# Antibody Recognition of an ANR Family Transcriptional Regulator

The target was an ANR family transcriptional regulator from Pasteurellaceae.

Target sequence, possibly a single domain of the protein: MNDELAAISASYAQHNRYQHYAEKAVEAERKGNYKEAQDHWEVAKLSAKKTANRDWAEQRAEFCKRMHNKPF

Starting antibody Fv, numbered sequentially along each chain: VH: QVQLVQSGAEVKKPGASVKVSCKASGYTFTDYAIEWVRQAPRQGLEWMGEINPKNGVTRLNQKFKDRVTMTRDTSTSTVYMELSSLRSEDTAVYYCARYDRDFALDYWGQGTLVTVSS VL: DIVMTQTPLSLSVTPGQPASISCRSSQSLVDSDGDTYLYWYLHKPGQPPQLLIYEASNRASGVPDRFSGSGSGTDFTLKISRVEAEDVGVYYCMQSLQHPITFGGGTKVEIK

In silico complex, binder last:
Amino acid sequence: MNDELAAISASYAQHNRYQHYAEKAVEAERKGNYKEAQDHWEVAKLSAKKTANRDWAEQRAEFCKRMHNKPF
Amino acid sequence: QVQLVQSGAEVKKPGASVKVSCKASGYTFTDYAIEWVRQAPRQGLEWMGEINPKNGVTRLNQKFKDRVTMTRDTSTSTVYMELSSLRSEDTAVYYCARYDRDFALDYWGQGTLVTVSS
Amino acid sequence: DIVMTQTPLSLSVTPGQPASISCRSSQSLVDSDGDTYLYWYLHKPGQPPQLLIYEASNRASGVPDRFSGSGSGTDFTLKISRVEAEDVGVYYCMQSLQHPITFGGGTKVEIK
């Protein structure tokens, strides 16, 4: 079990920079840290190979920017 | 024609700061990150950080985080890298490079020699 | 940080003979979509680094077909089928999968 589980885990591909920064952005959003989230989404956008991911990151960055600029 | 043109060589004393400029042309400046890479004499290439020119957001190598500042001026399509509290081991050629859509550093500036000596 | 290890440190090659450079990464450079984030650069004396190979195996524009890249996962190879005088310089592998971007230590290629 443990050896086979470790082998399965080792066979997983590594996260790319888009995935890494998108995950950090989502975590920051969950905590309400919208400036931090926006910054991570902007990095994710420039790290996205797929157009869908780039567009998503852009939309999320804009959402986080609006949330950061609100008093509430 | 994509071009990155850097400012000229600098000689500095330990403890001083240096600010290197990198002017981009031939492409949409705000669509591509700019990376900074240095090479000390007889050593390899070392990534210092990147800047997103659209909004100025940076990601810095932790080795330099407290001493490096990266900024940009979109009206002149120029990025800047400032390294403070210079030491002799900061003597190096400093390059700016464009981070392309294939995630390569496809175009490089000509390099800026910074010499730190007493 | 992803560590990039190149071998050999230097090569002295008779003109017209092949050269082979190895690069190993401390973790896989292949993402879940199957894209590989491994790049090769040539740093000639007096010039900035020049992109040779992107995504492990694709020649950059203007790069002669005597340069080829191969490999997957953590083990990568740059081959020069017939070394010419203009190929002298230091060759670097680079990963851009994660920040910090990291380079191999370099392989100096000389003509003997």

All structures and binding outcomes described here were predicted by computation rather than measured.

## 1. Light Tyr37Arg

Light Tyr37Arg, in CDR-L1, was predicted to diminish binding, and the starting design remained the incumbent. The tyrosine had rested against target Asn16 and formed a hydrogen bond with it. The variant could not be placed reliably on the target, so its contacts were unknown. Plausibly, a positive charge was unwelcome so near target Lys49.

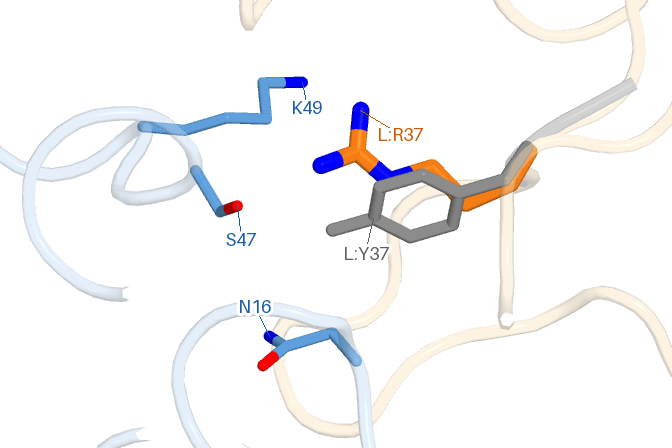
Light Tyr37Arg, with the old side chain in gray, the new one in orange, and target Asn16, Ser47 and Lys49 in blue. Dashes in these pictures mark polar contacts in a single prediction; the text counts only contacts that most of the models share.

## 2. Heavy Asn52Lys

Heavy Asn52Lys, in CDR-H2, brought a large predicted loss and was discarded. The asparagine had lain against target Leu46, whereas the lysine variant yielded no dependable model of the complex. One likely reason was the cost of stripping water from a charged group beside a hydrophobic side chain.

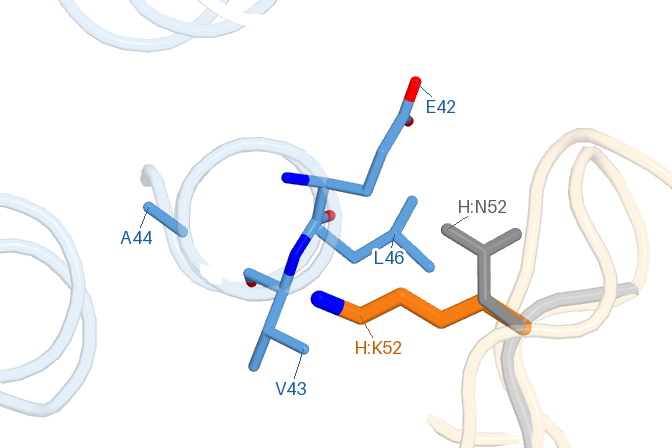
Heavy Asn52Lys, overlaid on the incumbent's pose, with target Glu42, Val43, Ala44 and Leu46.

## 3. Heavy Val57Ile

Predicted affinity was essentially unchanged by heavy Val57Ile in CDR-H2. Both valine and isoleucine packed against target Asp39. The extra carbon preserved the branched, nonpolar character of the position but found no new partner, and valine was retained.

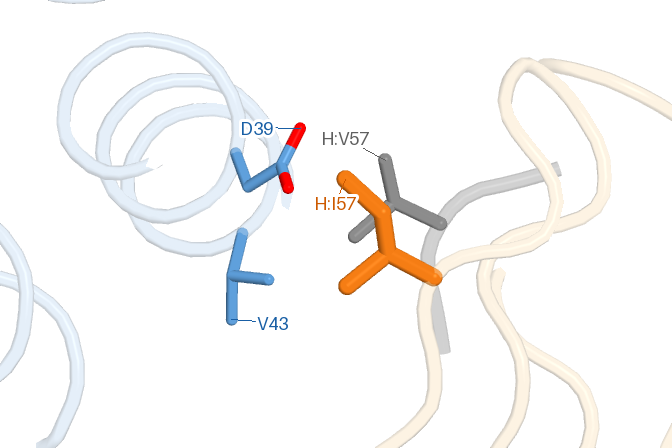
Heavy Val57Ile beside target Asp39 and Val43.

## 4. Light Asp35Arg

With light Asp35Arg in CDR-L1, predicted binding was much weaker. The aspartate had lain alongside target Lys49 in a salt bridge, and no trustworthy arrangement emerged for the variant. Reversing the charge probably turned attraction into repulsion at a target loop that also carried Lys50. The incumbent kept its aspartate.

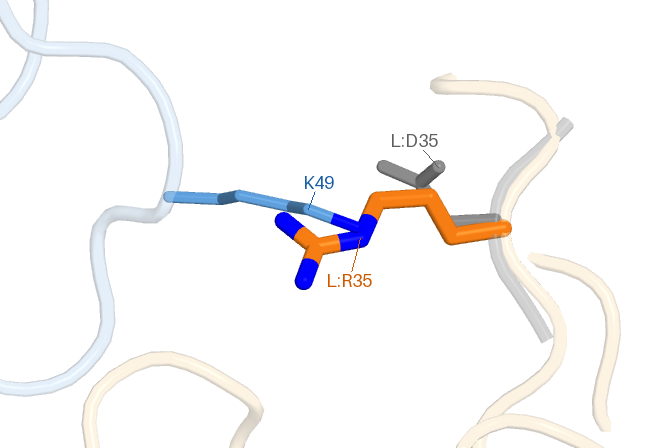
Light Asp35Arg, superimposed on the incumbent's pose, with target Lys49.

## 5. Light His99Phe

Light His99Phe, in CDR-L3, left predicted binding about the same and was not adopted. Histidine had both packed against and hydrogen-bonded to target Arg17 and Tyr21. Phenylalanine, whose ring lacks polar atoms, kept only the packing with Arg17.

The antibody also shifted on the target. Heavy Lys54 gained a salt bridge to target Glu42 as heavy Asn55 lost its packing there, and heavy Arg59 let go of target His40 and Val43. These changes may have roughly cancelled.

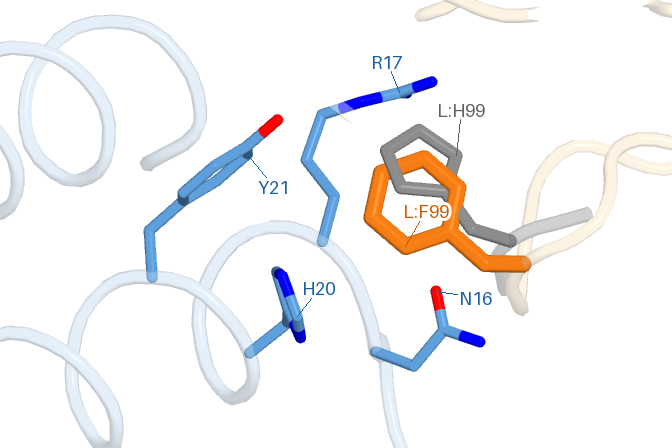
Light His99Phe with target Asn16, Arg17, His20 and Tyr21, the incumbent overlaid on the variant's pose.

## 6. Light Tyr37Gln

Neither a predicted gain nor a loss came from light Tyr37Gln, so tyrosine stayed. Glutamine gave up the contacts with target Asn16 and only grazed target Lys49. Among other adjustments, heavy Arg101 engaged target Ser47 and the Ala48 backbone, while heavy Tyr99 lost its hydrogen bond to target Arg17.

The tyrosine's hold on Asn16 thus appeared dispensable. The earlier setback with arginine more likely reflected the side chain introduced than the one removed.

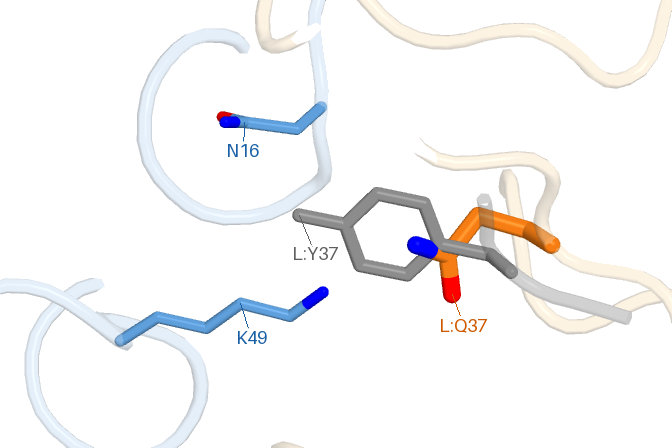
Light Tyr37Gln with target Asn16 and Lys49.

## 7. Heavy Tyr99Phe

Heavy Tyr99Phe, in CDR-H3, was predicted to boost binding, and the variant became the incumbent. Removing the hydroxyl ended a hydrogen bond to target Arg17, but the ring still lay against that residue and was joined there by heavy Phe103. Heavy Arg101 gained packing with target Arg54, and heavy Asn52 bonded to the backbone of target Glu42.

Aromatic faces interact well with the flat, charged end of arginine. That arrangement may have been worth more here than the hydroxyl's hydrogen bond.

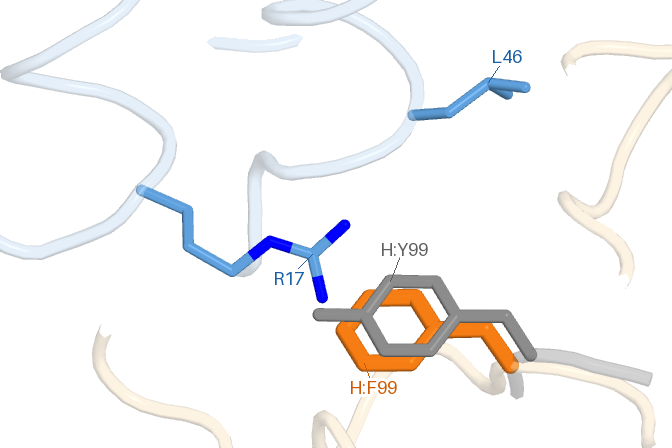
Heavy Tyr99Phe near target Arg17 and Leu46.

## 8. Heavy Asn52Leu

Heavy Asn52Leu gave a predicted affinity similar to the incumbent's and was set aside. Leucine could not reproduce the hydrogen bond to the target Glu42 backbone, but it reached target Val43 as well as Leu46. Nearby, heavy Asn55 moved from target Glu42 to Asp39, heavy Glu50 bonded to target Tyr21, and heavy Arg59 lost its hold on target Tyr21 and His40. The added nonpolar contact apparently did no more than offset what was surrendered.

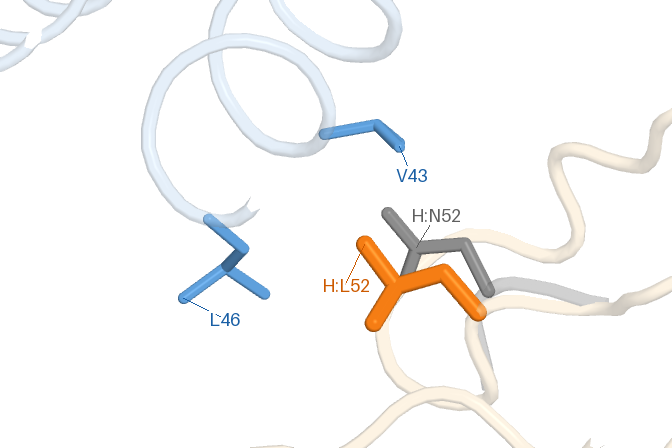
Heavy Asn52Leu with target Val43 and Leu46, the incumbent superimposed on the variant's pose.

## 9. Light Val30Glu

Light Val30Glu, in CDR-L1, made no appreciable difference to predicted binding. Valine had merely brushed target Gln14, and glutamate made no lasting contact. The position seemed to lie at the rim of the interface, where a charge could remain in water. The incumbent stood.

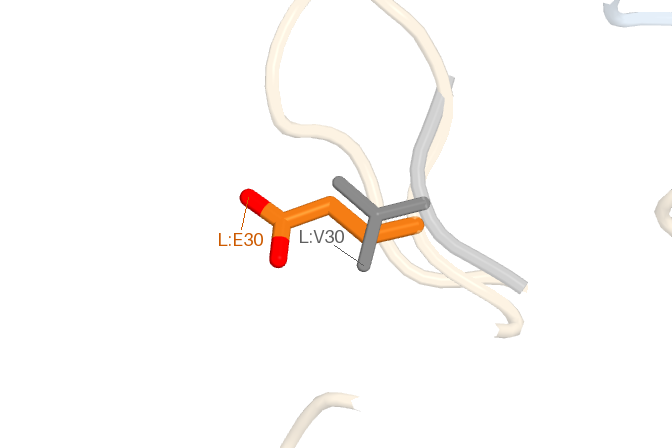
Light Val30Glu, with no target residue near enough to be drawn.

## 10. Heavy Ala33Leu

A large predicted gain followed heavy Ala33Leu in CDR-H1, and the mutation was carried forward with heavy Phe99. Alanine had scarcely reached target Leu46, whereas the longer leucine packed against it. Heavy Glu35 also formed a salt bridge with target Arg17. Meanwhile, heavy Asn52 lost its hydrogen bond to target Glu42 and its packing with Leu46, and heavy Asn55 ceased to rest on target Glu42.

Leucine probably filled a poorly occupied hydrophobic space, with the new ion pair perhaps adding to the benefit.

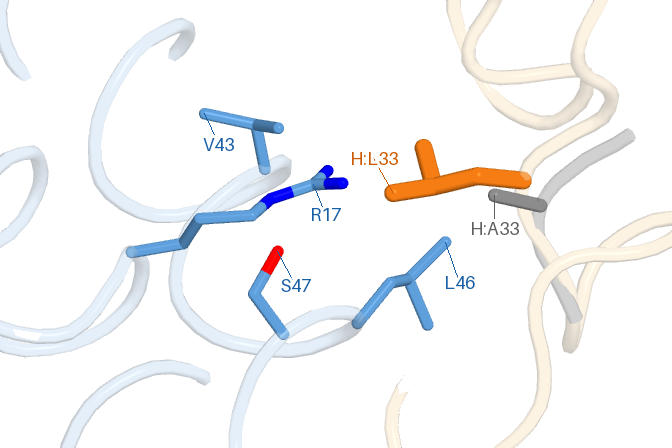
Heavy Ala33Leu among target Arg17, Val43, Leu46 and Ser47.

## 11. Heavy Asn52Leu

When heavy Asn52Leu was made again, now in the presence of heavy Leu33, predicted affinity was much higher, and this variant became the incumbent. The asparagine had been only skimming target Glu42, Val43 and Leu46, and leucine settled against each. Heavy Val57 gained contact with target His40, and the backbone of heavy Asp102 bonded to target Lys49, although heavy Leu33 relinquished target Leu46.

The same mutation had been neutral alongside heavy Ala33. A reasonable inference was that, with Leu33 installed, asparagine no longer had a hydrogen bond to forfeit, and the leucines could together cover the nonpolar face of the target helix.

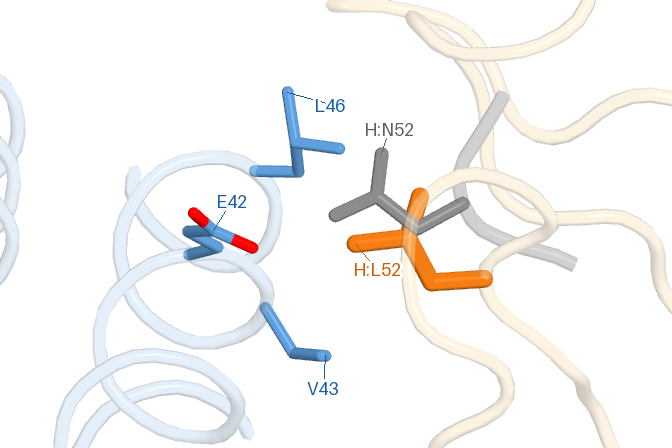
Heavy Asn52Leu beside target Glu42, Val43 and Leu46.

## 12. Light Glu55Tyr

Predicted binding was weaker with light Glu55Tyr in CDR-L2, and glutamate was kept. Its salt bridge to target Lys49 gave way to simple packing by the ring. Light Asp35 took up an ion pair with that lysine, but light Asp33 lost its own with target Lys50, which instead bonded to light Ser32. A neutral ring seemed a poor substitute for a carboxylate facing this basic loop.

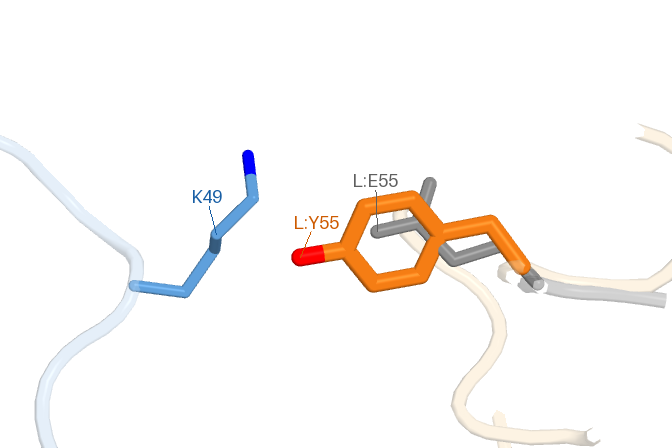
Light Glu55Tyr next to target Lys49.

## 13. Heavy Leu52Phe

Heavy Leu52Phe left predicted affinity about level. Phenylalanine covered target Glu42, Val43 and Leu46 as leucine had, and heavy Leu33 regained contact with target Leu46. The site evidently had room for a larger hydrophobic group but offered no clear reward for it, so leucine remained. This tolerance suggested that charge, more than size, had been lysine's difficulty.

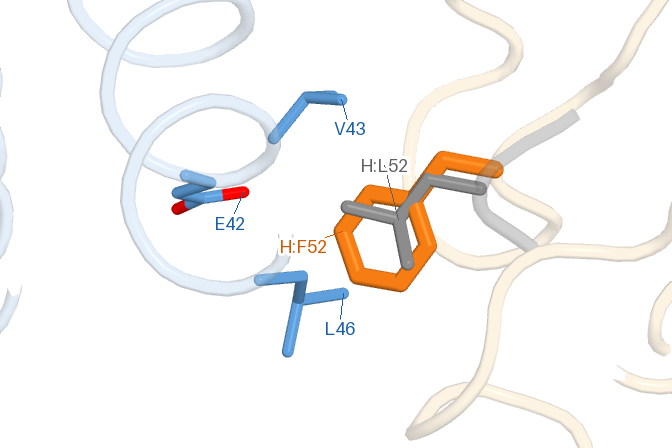
Heavy Leu52Phe with target Glu42, Val43 and Leu46.

## 14. Light Leu97Trp

The predicted effect of light Leu97Trp, in CDR-L3, was neutral. In the incumbent, leucine made only glancing contact with target Gln14, Asn16 and Arg17. Tryptophan leaned on Asn16 and formed a hydrogen bond between its own backbone and that of Arg17. The contacts did not explain why this closer fit brought no benefit, and the mutation was dropped.

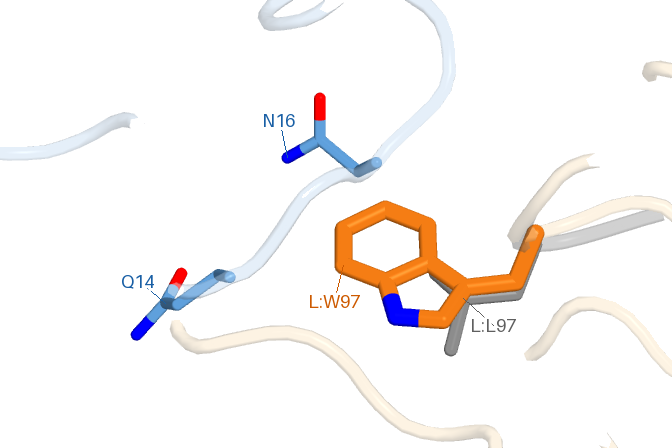
Light Leu97Trp near target Gln14 and Asn16.

## 15. Light Tyr39Asp

Light Tyr39Asp, in CDR-L1, produced a predicted loss and was rejected. Tyrosine had only just reached target Lys49, and the shorter aspartate found no stable partner despite its complementary charge.

CDR-H3 changed more. Heavy Arg101 gained contacts along target Lys45 to Ser47, but heavy Asp102 lost its backbone bond to target Lys49, and heavy Phe103 came away from target Arg17 and Ser47. The tyrosine may have served mainly to support that loop.

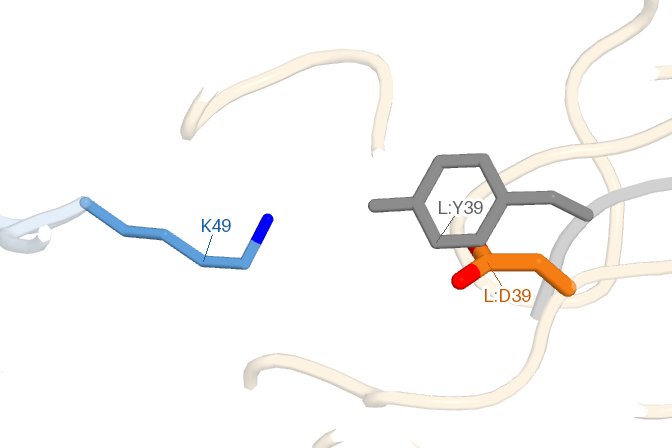
Light Tyr39Asp with target Lys49.

## 16. Heavy Arg59Tyr

Predicted affinity was lower after heavy Arg59Tyr in CDR-H2, leaving the incumbent in place. Arginine had rested against target His20. Tyrosine instead contacted target Tyr21, Lys24, His40 and Val43, with a hydrogen bond to His40.

Among the accompanying changes, heavy Glu35 lost its salt bridge to target Arg17, heavy Val57 left target His40, and heavy Lys54 approached the like charge of target Lys45. The ring's broader footprint may have come at the expense of more valuable interactions.

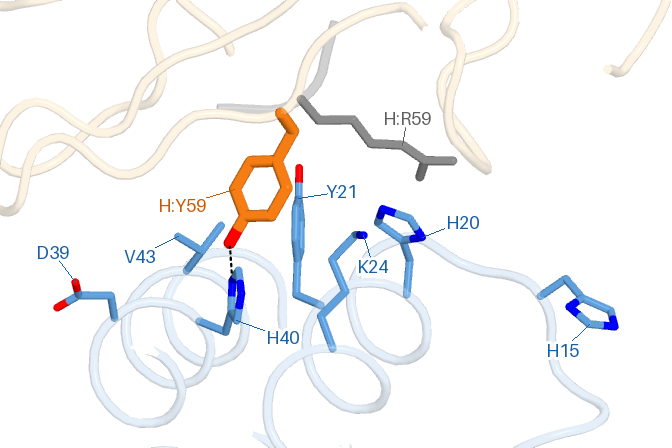
Heavy Arg59Tyr amid target residues including His20, Tyr21, Lys24, His40 and Val43.

## 17. Light Ser96Tyr

Light Ser96Tyr, in CDR-L3, was predicted to diminish binding and was not retained. Serine had lightly touched target Arg17, and the much larger tyrosine made only marginal contact with target Arg17 and Lys49. Heavy Phe103 lost its packing with target Arg17 and Ser47, while the backbone bond to target Lys49 passed from heavy Asp102 to heavy Arg101. The added bulk probably crowded CDR-H3.

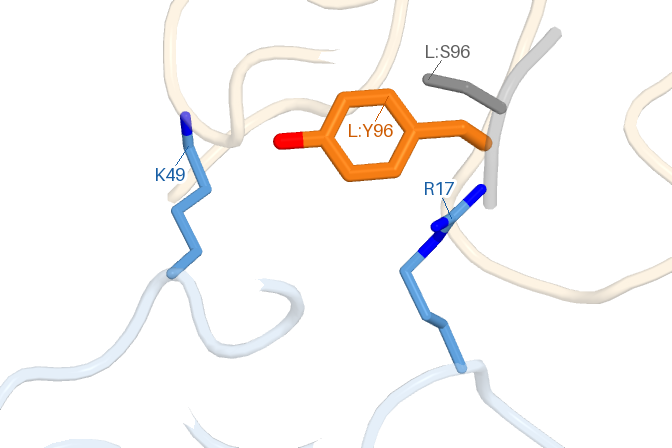
Light Ser96Tyr with target Arg17 and Lys49.

## The resulting design and the target's preferences

The best design carried heavy Ala33Leu, Asn52Leu and Tyr99Phe with an unchanged light chain. Its predicted binding was far stronger than that of the starting antibody, and its interface was modelled with confidence.

Final sequence: VH: QVQLVQSGAEVKKPGASVKVSCKASGYTFTDYLIEWVRQAPRQGLEWMGEILPKNGVTRLNQKFKDRVTMTRDTSTSTVYMELSSLRSEDTAVYYCARFDRDFALDYWGQGTLVTVSS VL: DIVMTQTPLSLSVTPGQPASISCRSSQSLVDSDGDTYLYWYLHKPGQPPQLLIYEASNRASGVPDRFSGSGSGTDFTLKISRVEAEDVGVYYCMQSLQHPITFGGGTKVEIK

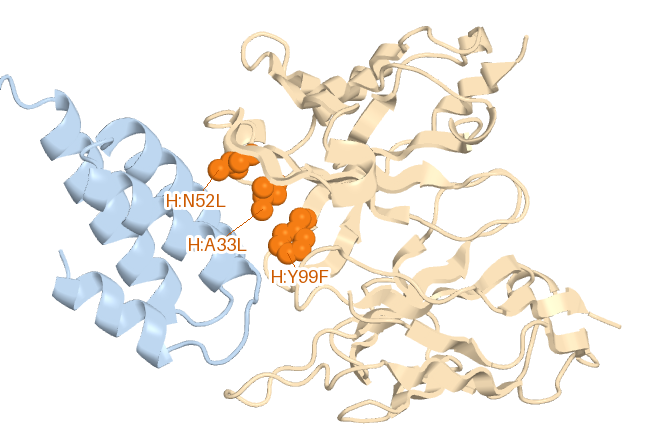
The whole final complex, with the target in pale blue, the antibody in pale orange and the mutated side chains as orange spheres.

The predictions favored hydrophobic cover for the target helix around Val43 and Leu46. Leucine at heavy 33 and either leucine or phenylalanine at heavy 52 supplied it, with heavy Val57 alongside. Leucine at 52 helped only after 33 had been enlarged, so these positions were best considered together.

Around target Arg17, the preferred setting combined aromatic rings with acids: heavy Phe99 and Phe103 for packing, heavy Glu35 and Glu50 for salt bridges, and histidine or phenylalanine at light 99. Opposite target Lys49 and Lys50, the models favored the acidic surface formed by light Asp33, Asp35 and Glu55.

The predictions argued against positive charge at light 35, light 37 or heavy 52, and against exchanging light Glu55 or heavy Arg59 for tyrosine. They also favored keeping light 39 aromatic and light 96 small, apparently to hold CDR-H3 in place. Added bulk was most useful where it met the target's nonpolar patch and preserved the interactions around target Arg17.